# Mutations in a minibinder against a PIN domain-containing protein

The starting design is an 83-residue, three-helix minibinder that lays its first helix across a largely helical surface of its target, a PIN domain-containing protein. Nothing here was measured; all structures and effects on binding are computed predictions.

Target sequence: MKIFVDANVLIAVLNKQYPLFPYAARVLSLSDKNGFQVYTSPICLAIAFYFSEKRSGTQLAKNKIGILSEKLKITTTDQNIVKLTSENPAIHDFEDGLEYYSAIQSDCKVIITEDLNDFYFSEIPVYNCNTFISNLNA

Starting binder sequence: EEEEEAEEDLEDLLAYFRFLLWFLRAIFPNDDDEDDWFFRALIEELERLIRALENGAMSPEEVFRRFWRILDEFERRAEERQR

On binder helix 1, Tyr16, Phe19, Leu20, Trp22 and Phe23 cover a patch that includes target Val13, Phe21, Ala25, Leu28, Ile67 and Leu68. Binder Asp12 pairs with target Lys33, while loop residues Asp31 and Asp33 pair with target Lys16. Phe39 on binder helix 2 also meets that lysine, and helix 3 rests against target Tyr18, Pro22 and Tyr23.

## 1. Phe19 to Met, Asp31 to Ser

Changing Phe19 to Met and Asp31 to Ser sharply decreases predicted affinity. The original ring contacts target Ala25, Leu28, Ser29 and Lys71, and the aspartate pairs with target Lys16. The mutant cannot be placed reliably, and the two effects cannot be separated.

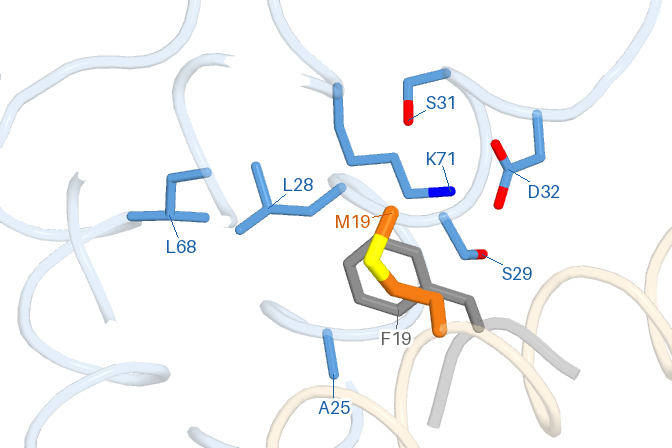
Phe19 to Met, with the old side chain gray, the new one orange, and target residues including Ala25, Leu28 and Lys71 blue. These views use one predicted model apiece and draw its polar contacts as dashes; only those that persist from model to model count as bonds in the text.

## 2. Phe19 to Met, Phe74 to His

Paired with Phe74 to His, Phe19 to Met again ranks far lower than the start. Binder Phe74 normally lies against target Tyr18, but this mutant has no dependable binding mode. The shared mutation suggests, without proving, that position 19 needs its ring.

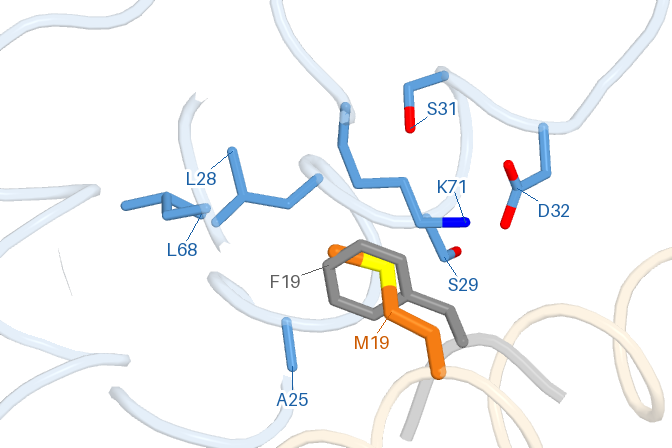
Phe19 to Met beside target Ala25, Leu28, Ser29 and Lys71.

## 3. Ala15 to Ile

With Ala15 to Ile, predicted affinity rises substantially. Alanine only grazes target Ser29 and Asp32, whereas isoleucine rests against both and reaches target Lys33. The branched side chain probably fills unused space, outweighing a lost contact between binder Tyr16 and target Ser29. This becomes the best design so far.

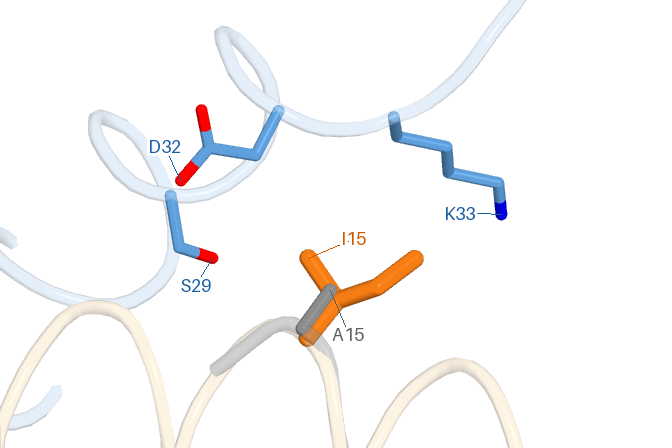
Ala15 to Ile beside target Ser29, Asp32 and Lys33.

## 4. Gln82 to Arg

Mutating Gln82 to Arg leaves predicted affinity essentially unchanged. Neither side chain, near the end of helix 3, consistently engages the target, and the mutant is set aside.

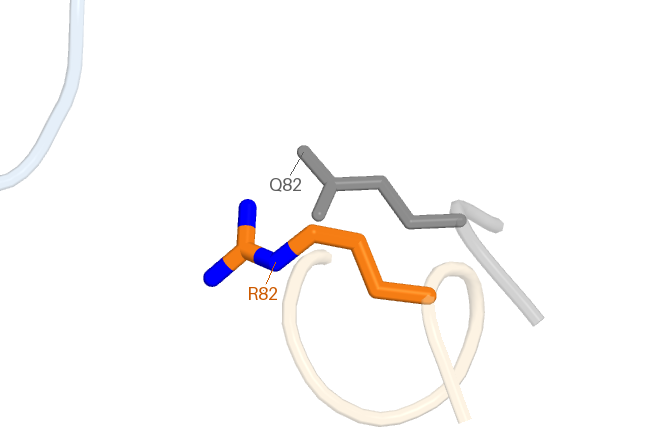
Gln82 to Arg, with no target residue close enough to show.

## 5. Ile15 to Trp

Ile15 to Trp is computed to be strongly unfavorable. Isoleucine fits against target Ser29, Asp32 and Lys33, while the mutant's placement is uncertain. The site seems to reward more bulk than alanine offers but to lack room for an indole.

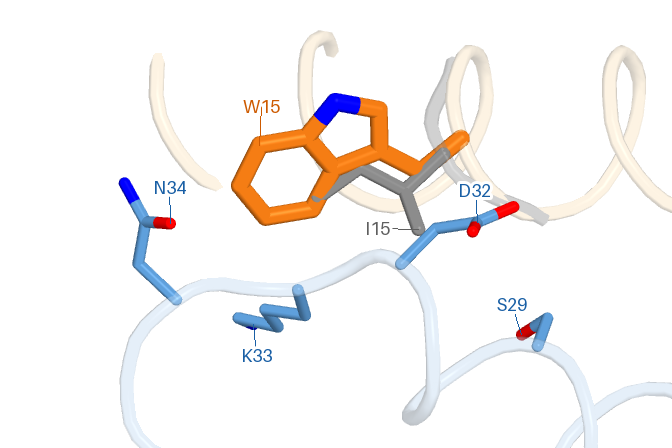
Ile15 to Trp near target Ser29, Asp32, Lys33 and Asn34.

## 6. Asp31 to Ile

Predicted affinity falls on changing Asp31 to Ile. The loop aspartate forms a salt bridge with target Lys16 and touches target Leu60; isoleucine keeps neither contact, and binder Ile15 loses target Ser29. Removing a negative charge beside lysine is the likely cost.

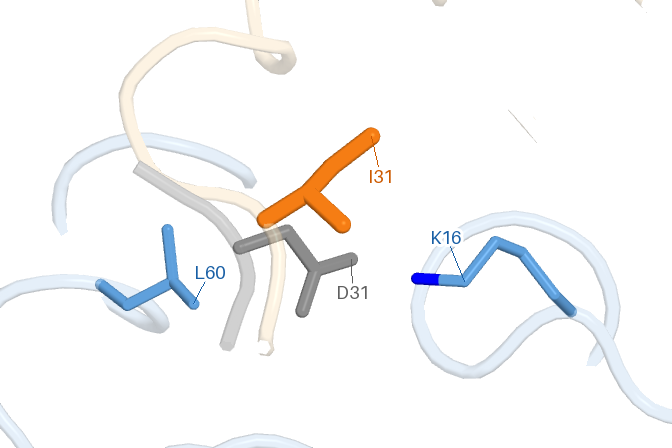
Asp31 to Ile near target Lys16 and Leu60.

## 7. Leu20 to Phe, Asn30 to Glu

The mutant combining Leu20 to Phe and Asn30 to Glu ranks far lower. Beforehand, the leucine sits against target Phe21 and the asparagine skims target Leu60. No reliable complex emerges to show which mutation is responsible.

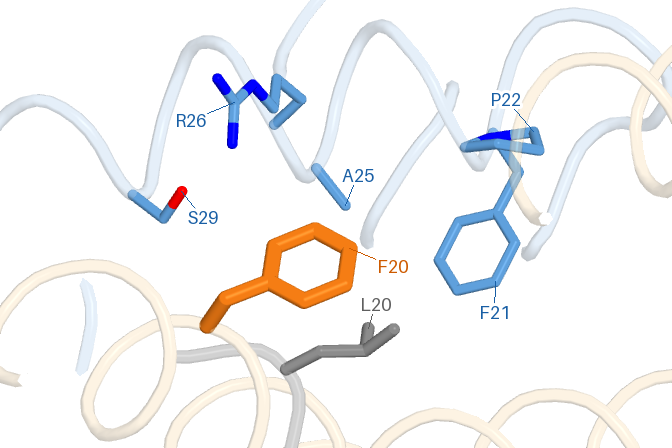
Leu20 to Phe near target Phe21, Pro22 and Ala25.

## 8. Tyr16 to Phe, Pro29 to Gly, Trp68 to Gln

Together, Tyr16 to Phe, Pro29 to Gly and Trp68 to Gln decrease predicted affinity. Binder Phe16 still meets target Ala25 and Arg26 but lacks the hydroxyl that bonds to the backbone of target Pro22. Position 68 gives up target Pro22 and Tyr23, and binder Leu71 loses target Tyr18. Position 29 has no lasting contact either way, though glycine may loosen the loop. No single cause is isolated.

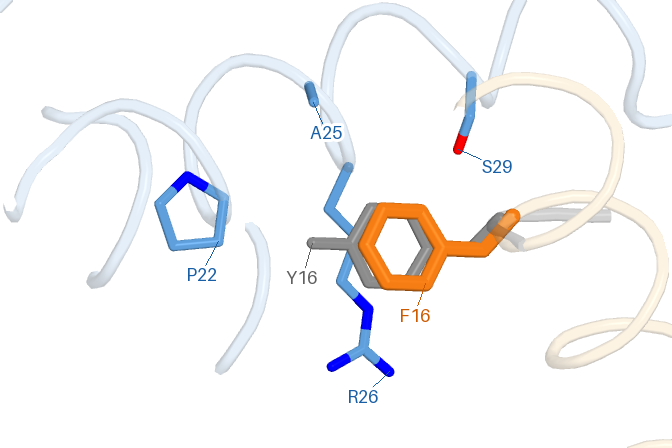
Tyr16 to Phe beside target Pro22, Ala25, Arg26 and Ser29.

## 9. Leu24 to Phe, Phe39 to Glu, Phe74 to Asn

The combination of Leu24 to Phe, Phe39 to Glu and Phe74 to Asn is computed to be unfavorable. Binder Phe24 makes fuller contact with target Lys16 and Phe21, and binder Glu39 trades packing against that lysine for a salt bridge. However, positions 39 and 74 both release target Tyr18, and this lost aromatic packing may outweigh the gains.

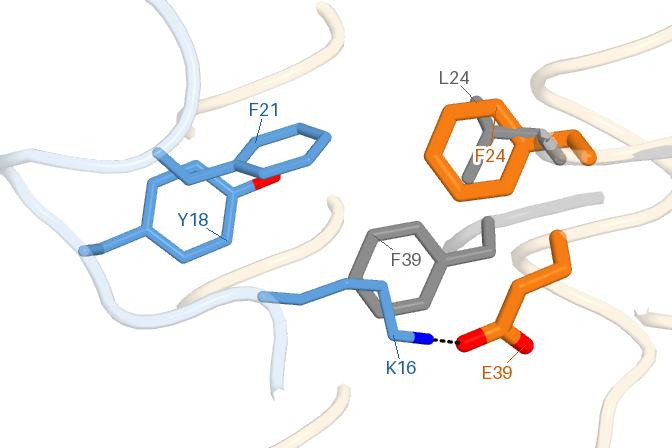
Phe39 to Glu and Leu24 to Phe around target Lys16, Tyr18 and Phe21.

## 10. Asp31 to Val

Asp31 to Val ranks lower than the best design so far. Valine merely brushes target Lys16, giving up the salt bridge and the contact with target Leu60. As with isoleucine, a nonpolar side chain appears to be a poor substitute for the carboxylate.

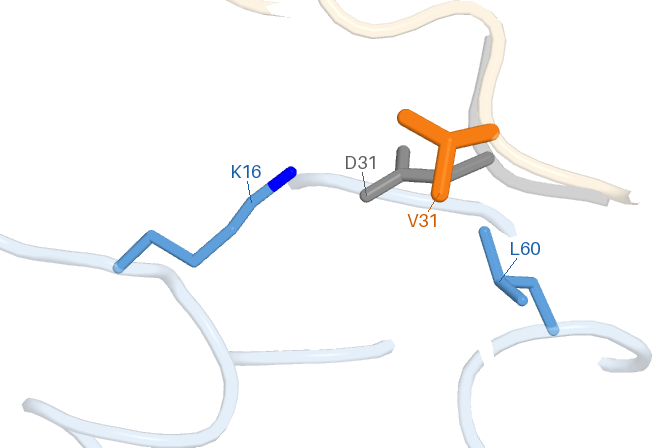
Asp31 to Val near target Lys16 and Leu60.

## 11. Phe39 to Trp, Ala78 to Leu, Gln82 to Arg

With Phe39 to Trp, Ala78 to Leu and Gln82 to Arg, predicted affinity increases. The larger ring at 39 contacts target Lys16 and Phe21 in place of Lys16 and Tyr18, while binder Leu78 reaches target Tyr18, which alanine does not. Binder Arg82 has no stable partner and was neutral alone, so added packing by one or both of the others plausibly explains the gain. All three are carried forward.

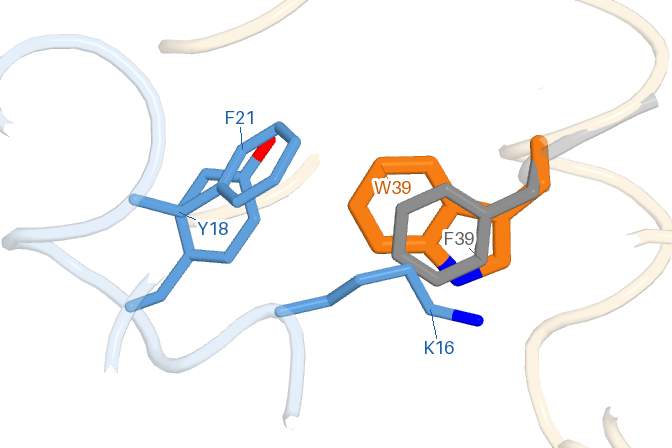
Phe39 to Trp beside target Lys16, Tyr18 and Phe21.

## 12. Ala6 to Asp, Leu20 to Phe, Phe28 to Asn

After Ala6 to Asp, Leu20 to Phe and Phe28 to Asn, predicted affinity falls steeply. Binder Phe20 keeps target Phe21 and Ala25 and adds Pro22, binder Asn28 gains a hydrogen bond to target Lys16, and binder Phe23 reaches target Leu14. Position 6 stays off the interface. These contacts do not explain the fall.

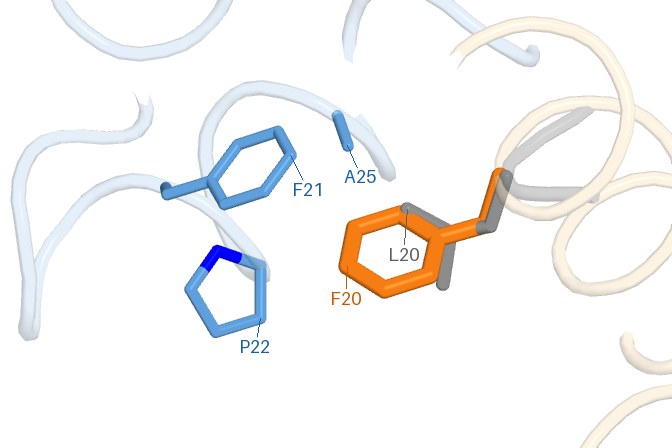
Leu20 to Phe beside target Phe21, Pro22 and Ala25.

## 13. Leu20 to Phe, Phe28 to Asn

Leu20 to Phe and Phe28 to Asn, with Ala6 retained, still rank far lower. Position 20 keeps target Phe21 and Ala25, while position 28 makes no persistent contact. Binder Leu24 gains target Phe21, but binder Asp33 loses a salt bridge to target Arg55. Crowding at 20 or weaker internal packing at 28 could be responsible.

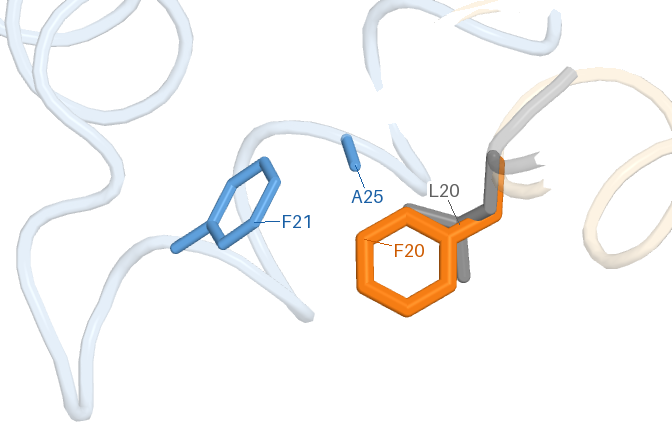
Leu20 to Phe beside target Phe21 and Ala25.

## 14. Tyr16 to Gln, Phe19 to Asn, Asp31 to Tyr

Introducing Tyr16 to Gln, Phe19 to Asn and Asp31 to Tyr is computed to be highly unfavorable. It removes two rings covering target Ala25 and its neighbors, plus a carboxylate that now engages target Lys16, Arg55, Ser56 and Lys64. The mutant finds no convincing placement, consistent with losing both packing and charge pairing.

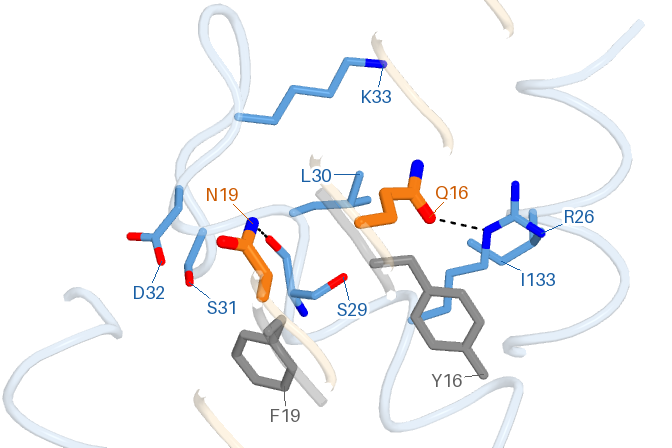
Phe19 to Asn and Tyr16 to Gln, with target residues including Arg26, Ser29 and Asp32.

## 15. Asp32 to Arg, Trp68 to Gln

On changing Asp32 to Arg and Trp68 to Gln, predicted affinity rises. Binder position 32 loses a marginal contact with target Arg55, and Gln68 only grazes target Tyr23, where tryptophan covered both it and Pro22. Binder Leu71 also releases target Tyr18. These losses do not explain the rise, but binder Asp31 gains a backbone hydrogen bond to target Lys16 and contact with Lys64, so the loop may sit better. Both mutations are kept, although neither can be credited alone.

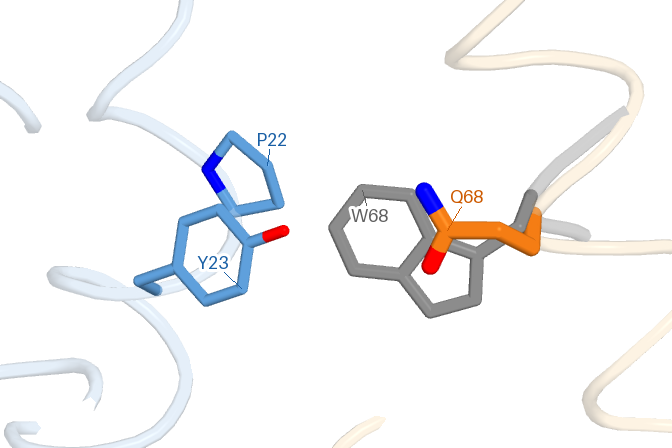
Trp68 to Gln near target Pro22 and Tyr23.

## 16. Asn30 to Glu

Asn30 to Glu ranks about level with the best design so far. Asparagine lightly touches target Leu60, and glutamate adds only a glancing contact with target Asn63, forming no salt bridge. The binder retains Asn30.

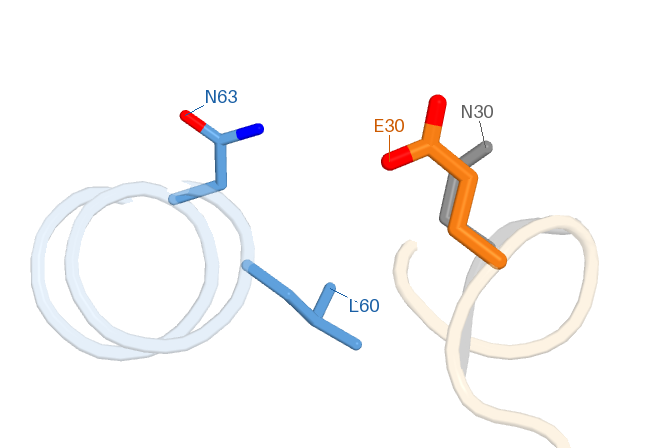
Asn30 to Glu near target Leu60 and Asn63.

## 17. Leu20 to Phe, Phe28 to Asn

In the updated background, Leu20 to Phe with Phe28 to Asn again decreases predicted affinity greatly. Position 20 still meets target Phe21 and Ala25, and position 28 remains unengaged. Binder Phe23 and Leu71 gain target Leu14 and Tyr18, respectively, but binder Asp31 loses its newly acquired contacts. Every mutant containing Phe20 ranks far lower, which suggests a poor fit for the ring, although it is never tested alone.

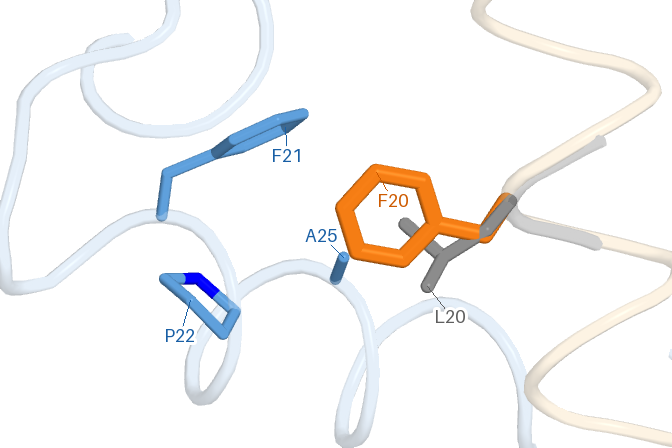
Leu20 to Phe with target Phe21, Pro22 and Ala25.

## The final design and what the target favors

Mutant 15 is the best overall and ranks far higher than the start, with a confidently predicted interface. It carries Ala15 to Ile, Asp32 to Arg, Phe39 to Trp, Trp68 to Gln, Ala78 to Leu and Gln82 to Arg.

Final binder sequence: EEEEEAEEDLEDLLIYFRFLLWFLRAIFPNDRDEDDWFWRALIEELERLIRALENGAMSPEEVFRRFQRILDEFERRLEERRR

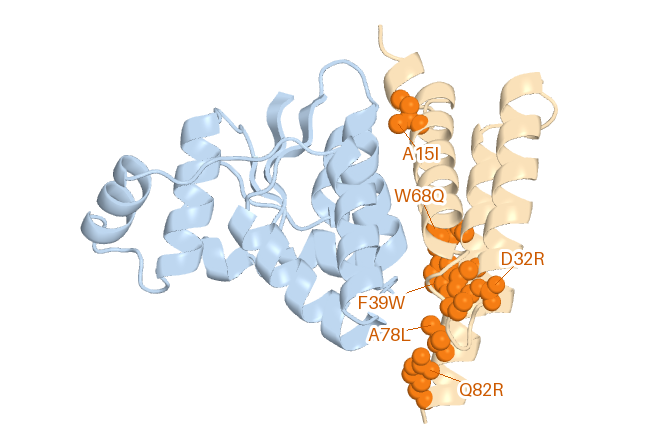
The final complex, with the target pale blue, the binder pale orange and side chains that differ from the start as orange spheres.

The predictions favor a hydrophobic face on binder helix 1, with Tyr16, Phe19 and Leu20 around target Ala25 and a medium-sized, branched Ile15 against target Ser29, Asp32 and Lys33. Binder Trp22 and Phe23 extend this face but are never varied. In the loop, the predictions favor acidic Asp31, which with Asp33 engages target Lys16, Arg55 and Lys64. Large nonpolar residues at binder positions 39, 74 and 78 appear to suit the patch around target Tyr18 and Phe21, whereas a ring at 68 seems dispensable.

The predictions argue against tryptophan at 15 and nonpolar residues at 31. On evidence from combined mutations only, they also discourage removing the rings at 16, 19, 28 or 74, or placing phenylalanine at 20.